A loop tyrosine, flanked in sequence by a lysine and a leucine, marks this site on a RelE-family toxin from a toxin-antitoxin system of the Microgenomates group. Its loop mixes hydrophobic and charged residues, and a nearby helix offers a phenylalanine. The binder is an antibody Fv.

Target: MKVIYHPEVDKTIRDLSNKENSRVVKVVDFFESSKFLLDQKYLKKIMKGLWELRAGRYRLLFGISGGNAIVTRLFLKKTQKTPDREIKLAIKRLNEYEQ

Starting design: VH: EVQLQESGPSLVKPSQTLSLTCSVTGDSITILSWNWIRKFPGNKLEYMGYITDDGDTGYSPSLKSRISITRDTSKNQHYLQLNSVTSEDTATYYCASLGSDDSDAGVYWGQGTTLTVSS VL: DIVMTQSHKFMSTSVGHRVSITCKASQDIDGWLAWYQQKPGQSPKLLIYWASTRYTGVPDRFTGSGSGTDFTLTISNVQSEDLADYFCQQYYGDISTFGGGTKLEIK

In silico complex, binder last:
Amino acid sequence: MKVIYHPEVDKTIRDLSNKENSRVVKVVDFFESSKFLLDQKYLKKIMKGLWELRAGRYRLLFGISGGNAIVTRLFLKKTQKTPDREIKLAIKRLNEYEQ
Amino acid sequence: EVQLQESGPSLVKPSQTLSLTCSVTGDSITILSWNWIRKFPGNKLEYMGYITDDGDTGYSPSLKSRISITRDTSKNQHYLQLNSVTSEDTATYYCASLGSDDSDAGVYWGQGTTLTVSS
Amino acid sequence: DIVMTQSHKFMSTSVGHRVSITCKASQDIDGWLAWYQQKPGQSPKLLIYWASTRYTGVPDRFTGSGSGTDFTLTISNVQSEDLADYFCQQYYGDISTFGGGTKLEIK
Repeated sequence: MKVIYHPEVDKTIRDLSNKENSRVVKVVDFFESSKFLLDQKYLKKIMKGLWELRAGRYRLLFGISGGNAIVTRLFLKKTQKTPDREIKLAIKRLNEYEQ
Repeated sequence: EVQLQESGPSLVKPSQTLSLTCSVTGDSITILSWNWIRKFPGNKLEYMGYITDDGDTGYSPSLKSRISITRDTSKNQHYLQLNSVTSEDTATYYCASLGSDDSDAGVYWGQGTTLTVSS
Repeated sequence: DIVMTQSHKFMSTSVGHRVSITCKASQDIDGWLAWYQQKPGQSPKLLIYWASTRYTGVPDRFTGSGSGTDFTLTISNVQSEDLADYFCQQYYGDISTFGGGTKLEIK
């Protein structure tokens, strides 16, 4: 399984500080190798077909398409609950990778 | 080649504080979390708690008033402290880590260290 | 706490036979279930995670199945080196819990 970033997420990752980028990349790389060996401190199921990867204060929403994890949102956690707008946009972007 | 090793006393008196160290040696590996588990004489396993690489901790409800897990990242060491021990804390103590190199994730366990609480 | 129950403390079998070890969770844990093997004098070794995914280096004769609350570890073509304690573990919660263990004896 490989992690693929939506173009807007890729831009966001490149704009992070070196420290923030390193933390996000570390957890993403770990997910690529471990998948569901990660527990819910790092990996949470939001709903059927949508997952949340947790990297410090950052959250990455992704779905599985074609055997790959498609990351469609990256955002800074402001509250404990994932905002509905983030979920809706993540799903909308996942539809671009439907197959 | 990655090795975890528990160290500390083998005997502690009731009401004292148990202190154990987990050390990592061997090849370079990225560790996400450190965990402490113990096995009682009756062959029951108990998950005690964790510390993450960014310092977040969580403890078993049965232990949360007595337990502390800390780390020293410069030494690649993590520590278990359990206060006010009784004979019911006699067990083999393991540290375990969730870690990854470039291509493989893994769960690594120490050899275990047996601690007896006796007066 | 999520209680994990292994209903059989002991099981006995012969080389070449098939054995199934069961584990039941007190609540739905989806697929966050692992199986560990612990041989005498050794540390626990991970066999299965995510209910059915075989850990690296684990022989194909070990298979995990189930989801939700009912889980099974099946050992086909049992070998003499499979003499061990077997534990299920939920890692659905931040704080994991283990089943009581099943000792497999080879006769």

All structures and binding outcomes here are computed predictions, with no measured affinities behind them. H: and L: mark the binder's heavy and light chains, and unprefixed residues belong to the target. Numbering is sequential along each chain. Each variant is built on and compared with the current lead, and its replacements are kept only if it becomes the lead.

## Variant 1

H:Ser33 grazes Tyr42, H:Tyr50 lies against Lys41, L:Tyr49 covers Phe36 and Leu37, and the L:Tyr92 backbone hydrogen-bonds to Gln40. What follows from H:Ser33Asn, H:Tyr50Trp, L:Tyr49Asp and L:Tyr92Glu?

Prediction: The variant is predicted to bind far worse, and no reliable pose emerges. Putting a carboxylate against two hydrophobic side chains is one plausible cost.

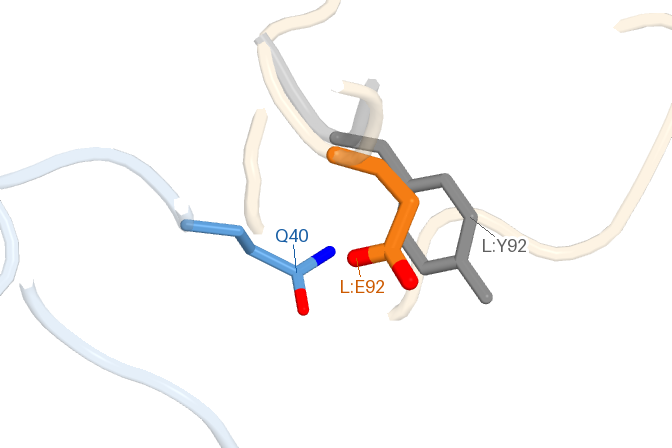
L:Tyr92Glu near Gln40, overlaid on the lead's pose, with the old side chain gray, the new one orange and the target blue. The close-ups each come from a single predicted structure, whose polar contacts are dashed; the discussion ignores those that don't recur across predictions.

## Variant 2

H:Thr52 touches Tyr42, L:Trp32 rests on Asp39 and Gln40, and L:Tyr91 meets Asp39 while hydrogen-bonding to the Phe36 backbone. How do H:Thr52Asp, L:Trp32Tyr and L:Tyr91Leu fare?

Prediction: Binding is predicted to be much worse, with the new contacts uncertain. Charge beside the Tyr42 ring and a smaller aromatic surface against the loop may both contribute.

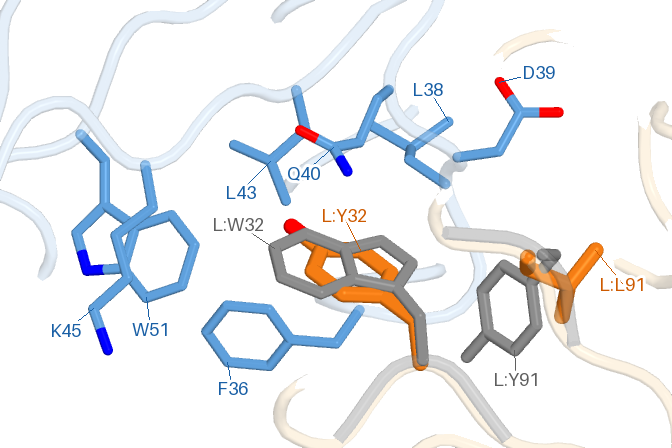
L:Trp32Tyr and L:Tyr91Leu overlaid near Phe36, Asp39 and Gln40.

## Variant 3

H:Ser33 skims Tyr42, L:Tyr91 contacts Asp39 and the Phe36 backbone, and L:Tyr92 bonds to Gln40 through its own backbone. What do H:Ser33Tyr, L:Tyr91Arg and L:Tyr92Ser do?

Prediction: This variant is predicted to bind better and becomes the current lead. H:Tyr33 hydrogen-bonds to Asp39 and lies against Lys41 and Tyr42. L:Arg91 bonds to the Leu37 backbone and touches Asp39, while L:Ser92 only brushes Gln40. Elsewhere, H:Asp53 gains a salt bridge to Arg23 and a hydrogen bond to Tyr42. The richer polar network probably helps, though no single replacement can be credited.

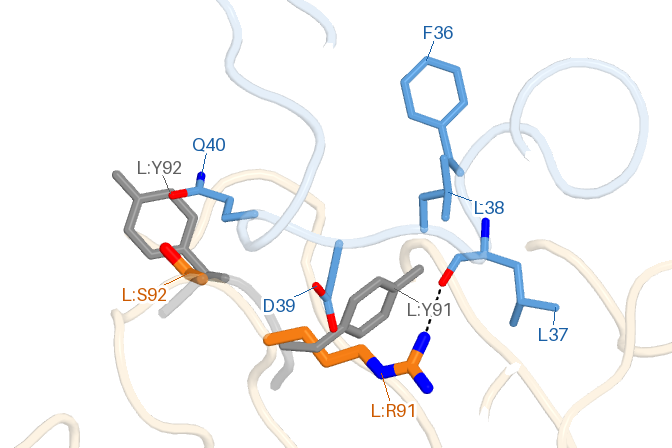
L:Tyr91Arg and L:Tyr92Ser beside Phe36, Leu37, Asp39 and Gln40.

## Variant 4

H:Thr30 touches Lys26 and Phe30, H:Leu32 sits against Phe30 and Tyr42, H:Thr52 meets Tyr42, and L:Ser92 grazes Gln40. What happens with H:Thr30Trp, H:Leu32Phe, H:Thr52Ile and L:Ser92Leu?

Prediction: Far worse binding is predicted, without a dependable pose. Two bulky rings in the first heavy-chain loop may crowd the helix around Phe30.

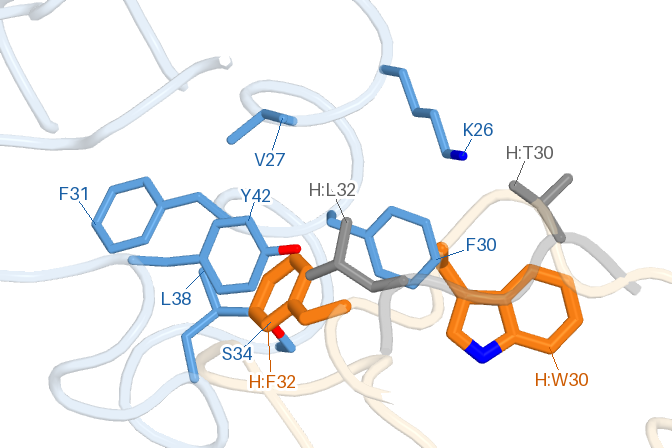
H:Leu32Phe and H:Thr30Trp overlaid near Lys26, Phe30 and Tyr42.

## Variant 5

H:Leu32 contacts Phe30 and Tyr42, with a backbone hydrogen bond to the latter. H:Thr52 also touches Tyr42, and L:Ser96 has no steady partner. What comes of H:Leu32Ile, H:Thr52Ile and L:Ser96Arg?

Prediction: The combination is predicted to bind far worse and cannot be placed with confidence. The old contacts do not explain so large a loss.

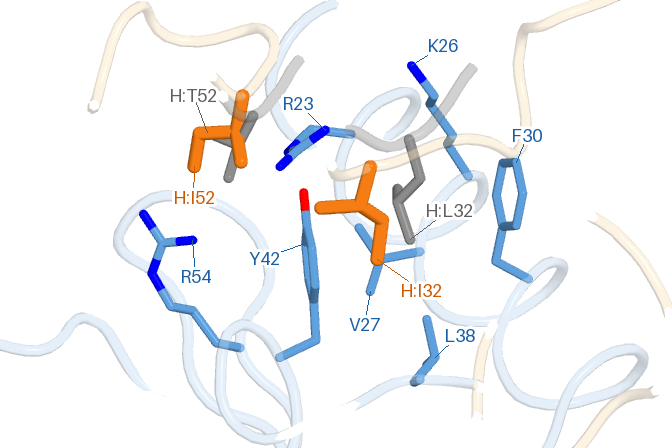
H:Leu32Ile and H:Thr52Ile overlaid near Phe30 and Tyr42.

## Variant 6

H:Leu32 lies against Phe30 and Tyr42, H:Asp56 forms a salt bridge with Arg54, and H:Ser100 touches Phe30. How do H:Leu32Phe, H:Asp56Trp and H:Ser100Glu affect binding?

Prediction: It is predicted to be much worse, with no settled pose. Tryptophan cannot keep the salt bridge, and extra bulk and charge near Phe30 may add to the cost.

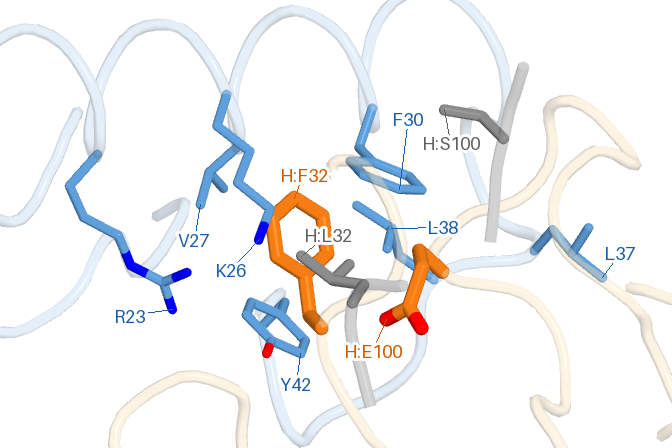
H:Leu32Phe and H:Ser100Glu overlaid near Phe30, Leu38 and Tyr42.

## Variant 7

H:Thr30 meets Lys26 and Phe30, and H:Gly99 skims Phe30. L:Trp32 now spans Asp39, Leu43 and Trp51, while L:Tyr49 covers Phe36 and Leu37. What results from H:Thr30Val, H:Gly99Leu, L:Trp32Leu and L:Tyr49Met?

Prediction: This design is predicted to bind far worse, its placement unresolved. Aliphatic side chains may substitute poorly for broad light-chain rings, and leucine may not fit where glycine sits.

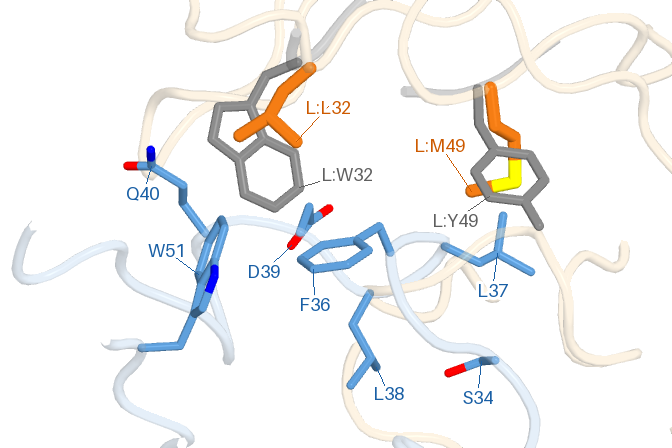
L:Trp32Leu and L:Tyr49Met overlaid near Phe36, Leu37, Asp39 and Trp51.

## Variant 8

H:Tyr50 rests on Lys41, H:Leu98 nestles against Leu37 and Leu38, and H:Gly99 brushes Phe30. What is the effect of H:Tyr50Phe, H:Leu98Met and H:Gly99Ser?

Prediction: Although chemically modest, the replacements give far worse predicted binding and no trustworthy pose. The third heavy-chain loop may depend on leucine's shape or glycine's backbone freedom, though the lost hydroxyl could also matter.

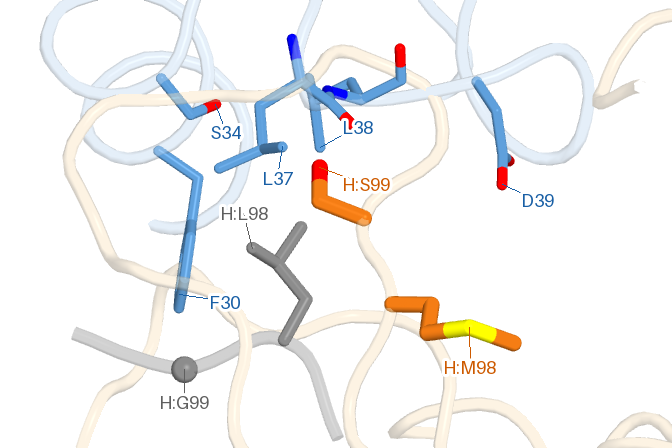
H:Leu98Met and H:Gly99Ser overlaid near Phe30, Leu37 and Leu38.

## Variant 9

H:Tyr33 bonds to Asp39 and touches Lys41 and Tyr42, H:Gly58 has no lasting contact, and H:Ser103 grazes the target's Ser33. Where do H:Tyr33Ser, H:Gly58Asn and H:Ser103Asn leave the design?

Prediction: It is predicted to bind about as well, so the current lead stays. H:Ser33 still touches Lys41 and Tyr42, and neither new asparagine adds a contact. H:Asn35 gains a hydrogen bond to Lys41 and the H:Ile31 backbone one to Lys26, while H:Asp53 loses one to Tyr42 and H:Asp54 its salt bridge to Arg54. Gains and losses may cancel, and H:Tyr33 appears dispensable in this setting.

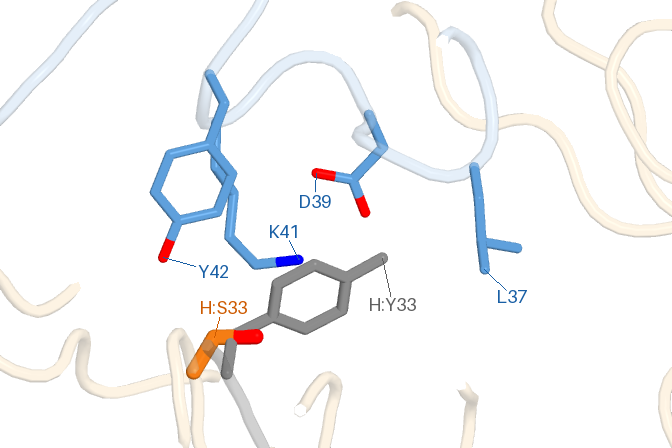
H:Tyr33Ser beside Asp39, Lys41 and Tyr42.

## Variant 10

H:Asp56 pairs with Arg54, H:Leu98 contacts Leu37 and Leu38, H:Ser100 meets Phe30, and L:Ser92 skims Gln40. What follows from H:Asp56Ile, H:Leu98His, H:Ser100Asp and L:Ser92Gly?

Prediction: Much worse binding is predicted, and the pose is uncertain. Polar groups facing the leucines and Phe30 probably shed water with little return, and isoleucine cannot form the salt bridge.

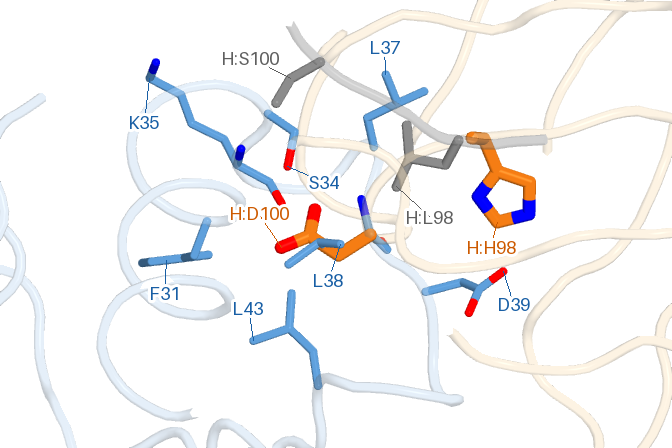
H:Leu98His and H:Ser100Asp overlaid near Ser34, Leu37 and Leu38.

## Variant 11

H:Thr30 touches Lys26 and Phe30; H:Tyr33 engages Asp39, Lys41 and Tyr42; L:Trp32 covers Asp39, Leu43 and Trp51. How do H:Thr30Phe, H:Tyr33Gln and L:Trp32Asn fare?

Prediction: The variant is predicted to bind far worse and lacks a reliable pose. Since variant 9 tolerates losing H:Tyr33, crowding at H:30 or loss of the tryptophan seems the likelier cause, though glutamine is not cleared.

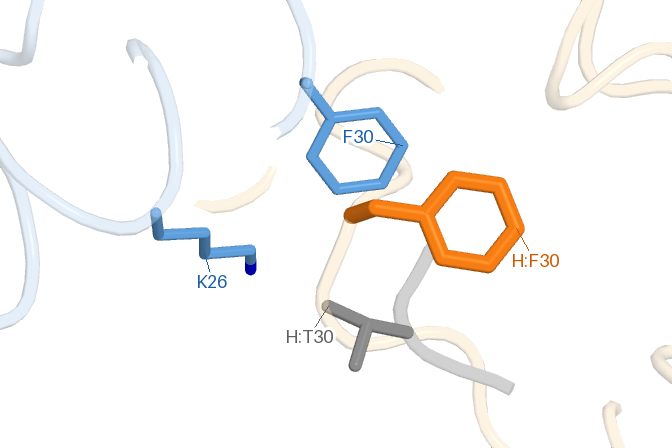
H:Thr30Phe overlaid near Lys26 and Phe30.

## Variant 12

H:Leu32 contacts Phe30 and Tyr42, and H:Thr52 touches Tyr42, while H:Asp101 and H:Asp104 have no steady partners. What do H:Leu32Ile, H:Thr52Ile, H:Asp101Ser and H:Asp104Ile do?

Prediction: Better binding is predicted, and all four enter the current lead. H:Ile32 keeps leucine's contacts, H:Ile52 reaches Lys41 as well as Tyr42, H:Ile104 brushes the target's Ser33, and H:Ser101 remains free. H:Ala105 gains a backbone-to-backbone hydrogen bond with that same Ser33, although H:Tyr33 loses its bond to Asp39. Variant 5 shares the first two replacements, so context evidently matters; removing two carboxylates may help the third heavy-chain loop settle against the helix.

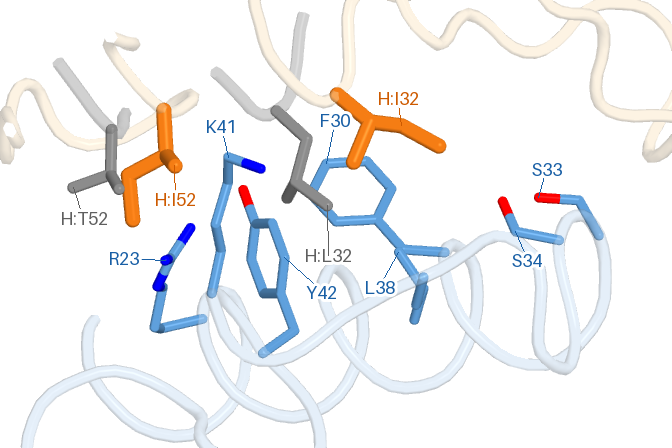
H:Leu32Ile and H:Thr52Ile beside Phe30, Lys41 and Tyr42.

## Variant 13

H:Asp53 forms salt bridges with Arg23 and Lys26, touches Phe30 and hydrogen-bonds to Tyr42. H:Ser100 and H:Ser103 graze the target's Ser33. What comes of H:Asp53Asn, H:Ser100Met and H:Ser103Asp?

Prediction: The design is predicted to bind far worse, with no clear placement. Asparagine keeps aspartate's shape without its charge, so lost salt bridges are a likely contributor.

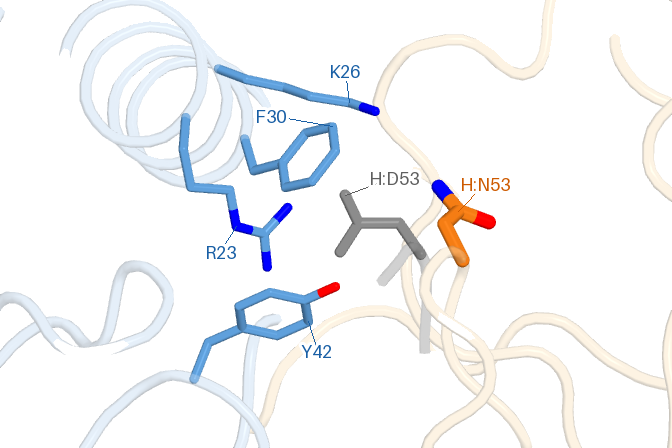
H:Asp53Asn overlaid near Arg23, Lys26, Phe30 and Tyr42.

## Variant 14

H:Ile52 lies against Lys41 and Tyr42, H:Leu98 against Leu37 and Leu38, and L:Gly93 skims Gln40. What happens with H:Ile52Asn, H:Leu98Ile and L:Gly93Asn?

Prediction: This variant is predicted to bind worse. H:Asn52 only grazes Tyr42, H:Ile98 trades both leucines for Phe30, and L:Asn93 still just skims Gln40. The H:Ala105 backbone bond disappears, while the bond from H:Tyr33 to Asp39 returns. Looser packing along the target loop probably outweighs the gains.

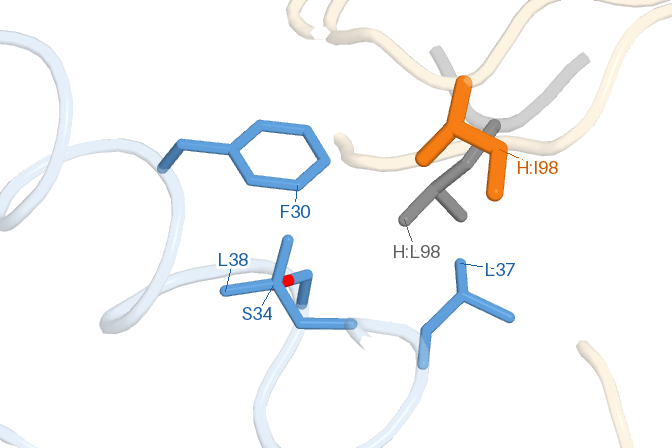
H:Leu98Ile beside Phe30, Leu37 and Leu38.

## Variant 15

H:Asp53 engages Arg23, Lys26, Phe30 and Tyr42; L:Trp32 spans Asp39, Leu43 and Trp51; L:Ile95 makes no stable contact. What results from H:Asp53Tyr, L:Trp32Tyr and L:Ile95Asn?

Prediction: Binding is predicted to be far worse, and new contacts cannot be assigned. As in variant 13, Arg23 and Lys26 lose an acidic partner, and the smaller ring at L:32 may also cover its patch less well.

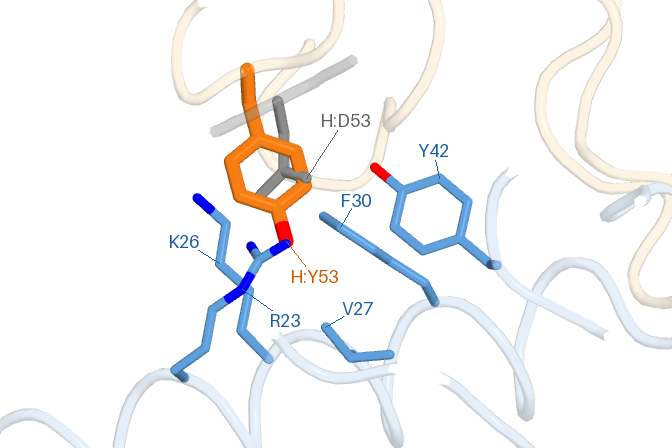
H:Asp53Tyr overlaid near Arg23, Lys26 and Tyr42.

## Variant 16

H:Thr57, L:Gly31 and L:Ser96 all lack steady contact with the target. What is the effect of H:Thr57Ile, L:Gly31Gln and L:Ser96Arg?

Prediction: The variant is predicted to bind better and becomes the current lead. L:Arg96 forms a salt bridge with Asp39, though near the like charge of Lys41, while H:Ile57 and L:Gln31 remain without partners. H:Ile32 and H:Tyr33 take over Leu38 from H:Leu98, H:Tyr33 bonds to the Asp39 backbone, and the H:Ala105 backbone bond is lost. The salt bridge plausibly helps, but the same arginine appears in variant 5, so any benefit seems to depend on its surroundings.

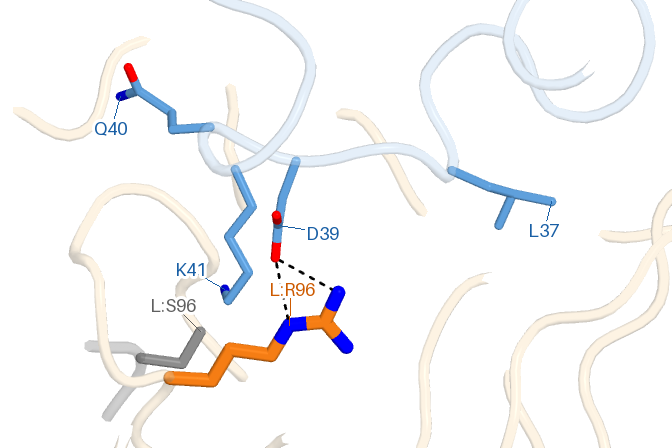
L:Ser96Arg beside Asp39, Gln40 and Lys41.

## What the target wants

Variant 16 is the best design overall and is predicted to bind far better than the start. It combines the replacements of variants 3, 12 and 16.

Final design: VH: EVQLQESGPSLVKPSQTLSLTCSVTGDSITIIYWNWIRKFPGNKLEYMGYIIDDGDIGYSPSLKSRISITRDTSKNQHYLQLNSVTSEDTATYYCASLGSSDSIAGVYWGQGTTLTVSS VL: DIVMTQSHKFMSTSVGHRVSITCKASQDIDQWLAWYQQKPGQSPKLLIYWASTRYTGVPDRFTGSGSGTDFTLTISNVQSEDLADYFCQQRSGDIRTFGGGTKLEIK

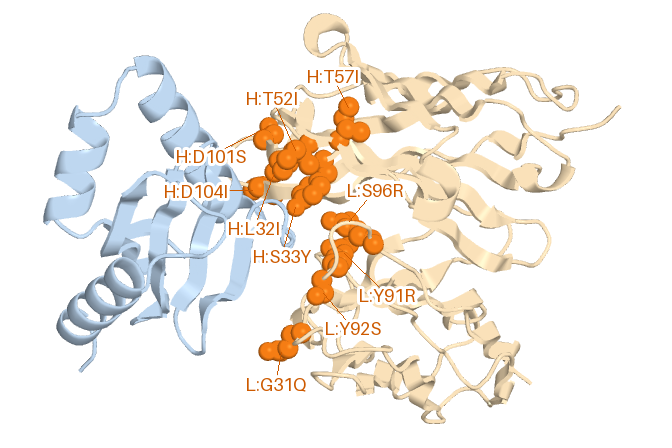
The final complex, with the target pale blue, the binder pale orange and side chains that differ from the start as orange spheres.

Around Phe30 and Tyr42, the predictions favor compact side chains: threonine at H:30 and isoleucine at H:32 and H:52. They favor aspartate at H:53, facing Arg23 and Lys26, and leucine at H:98, against Leu37. Aromatic residues cover much of the rest, with H:Tyr50 on Lys41, L:Tyr49 and L:Trp50 on Phe36, and L:Trp32 on Leu43 and Trp51. Asp39 suits a positive partner at L:96 and a hydrogen-bond donor at H:33, though the latter seems less essential.

The predictions disfavor variants that put large rings at H:30 or H:32, remove the charge at H:53, shrink L:Trp32, or bring polar groups against Phe36 and Leu37. These preferences are inferred from grouped replacements, and combinations matter: every replacement in variant 5, which is predicted to bind far worse, is also present in the best design.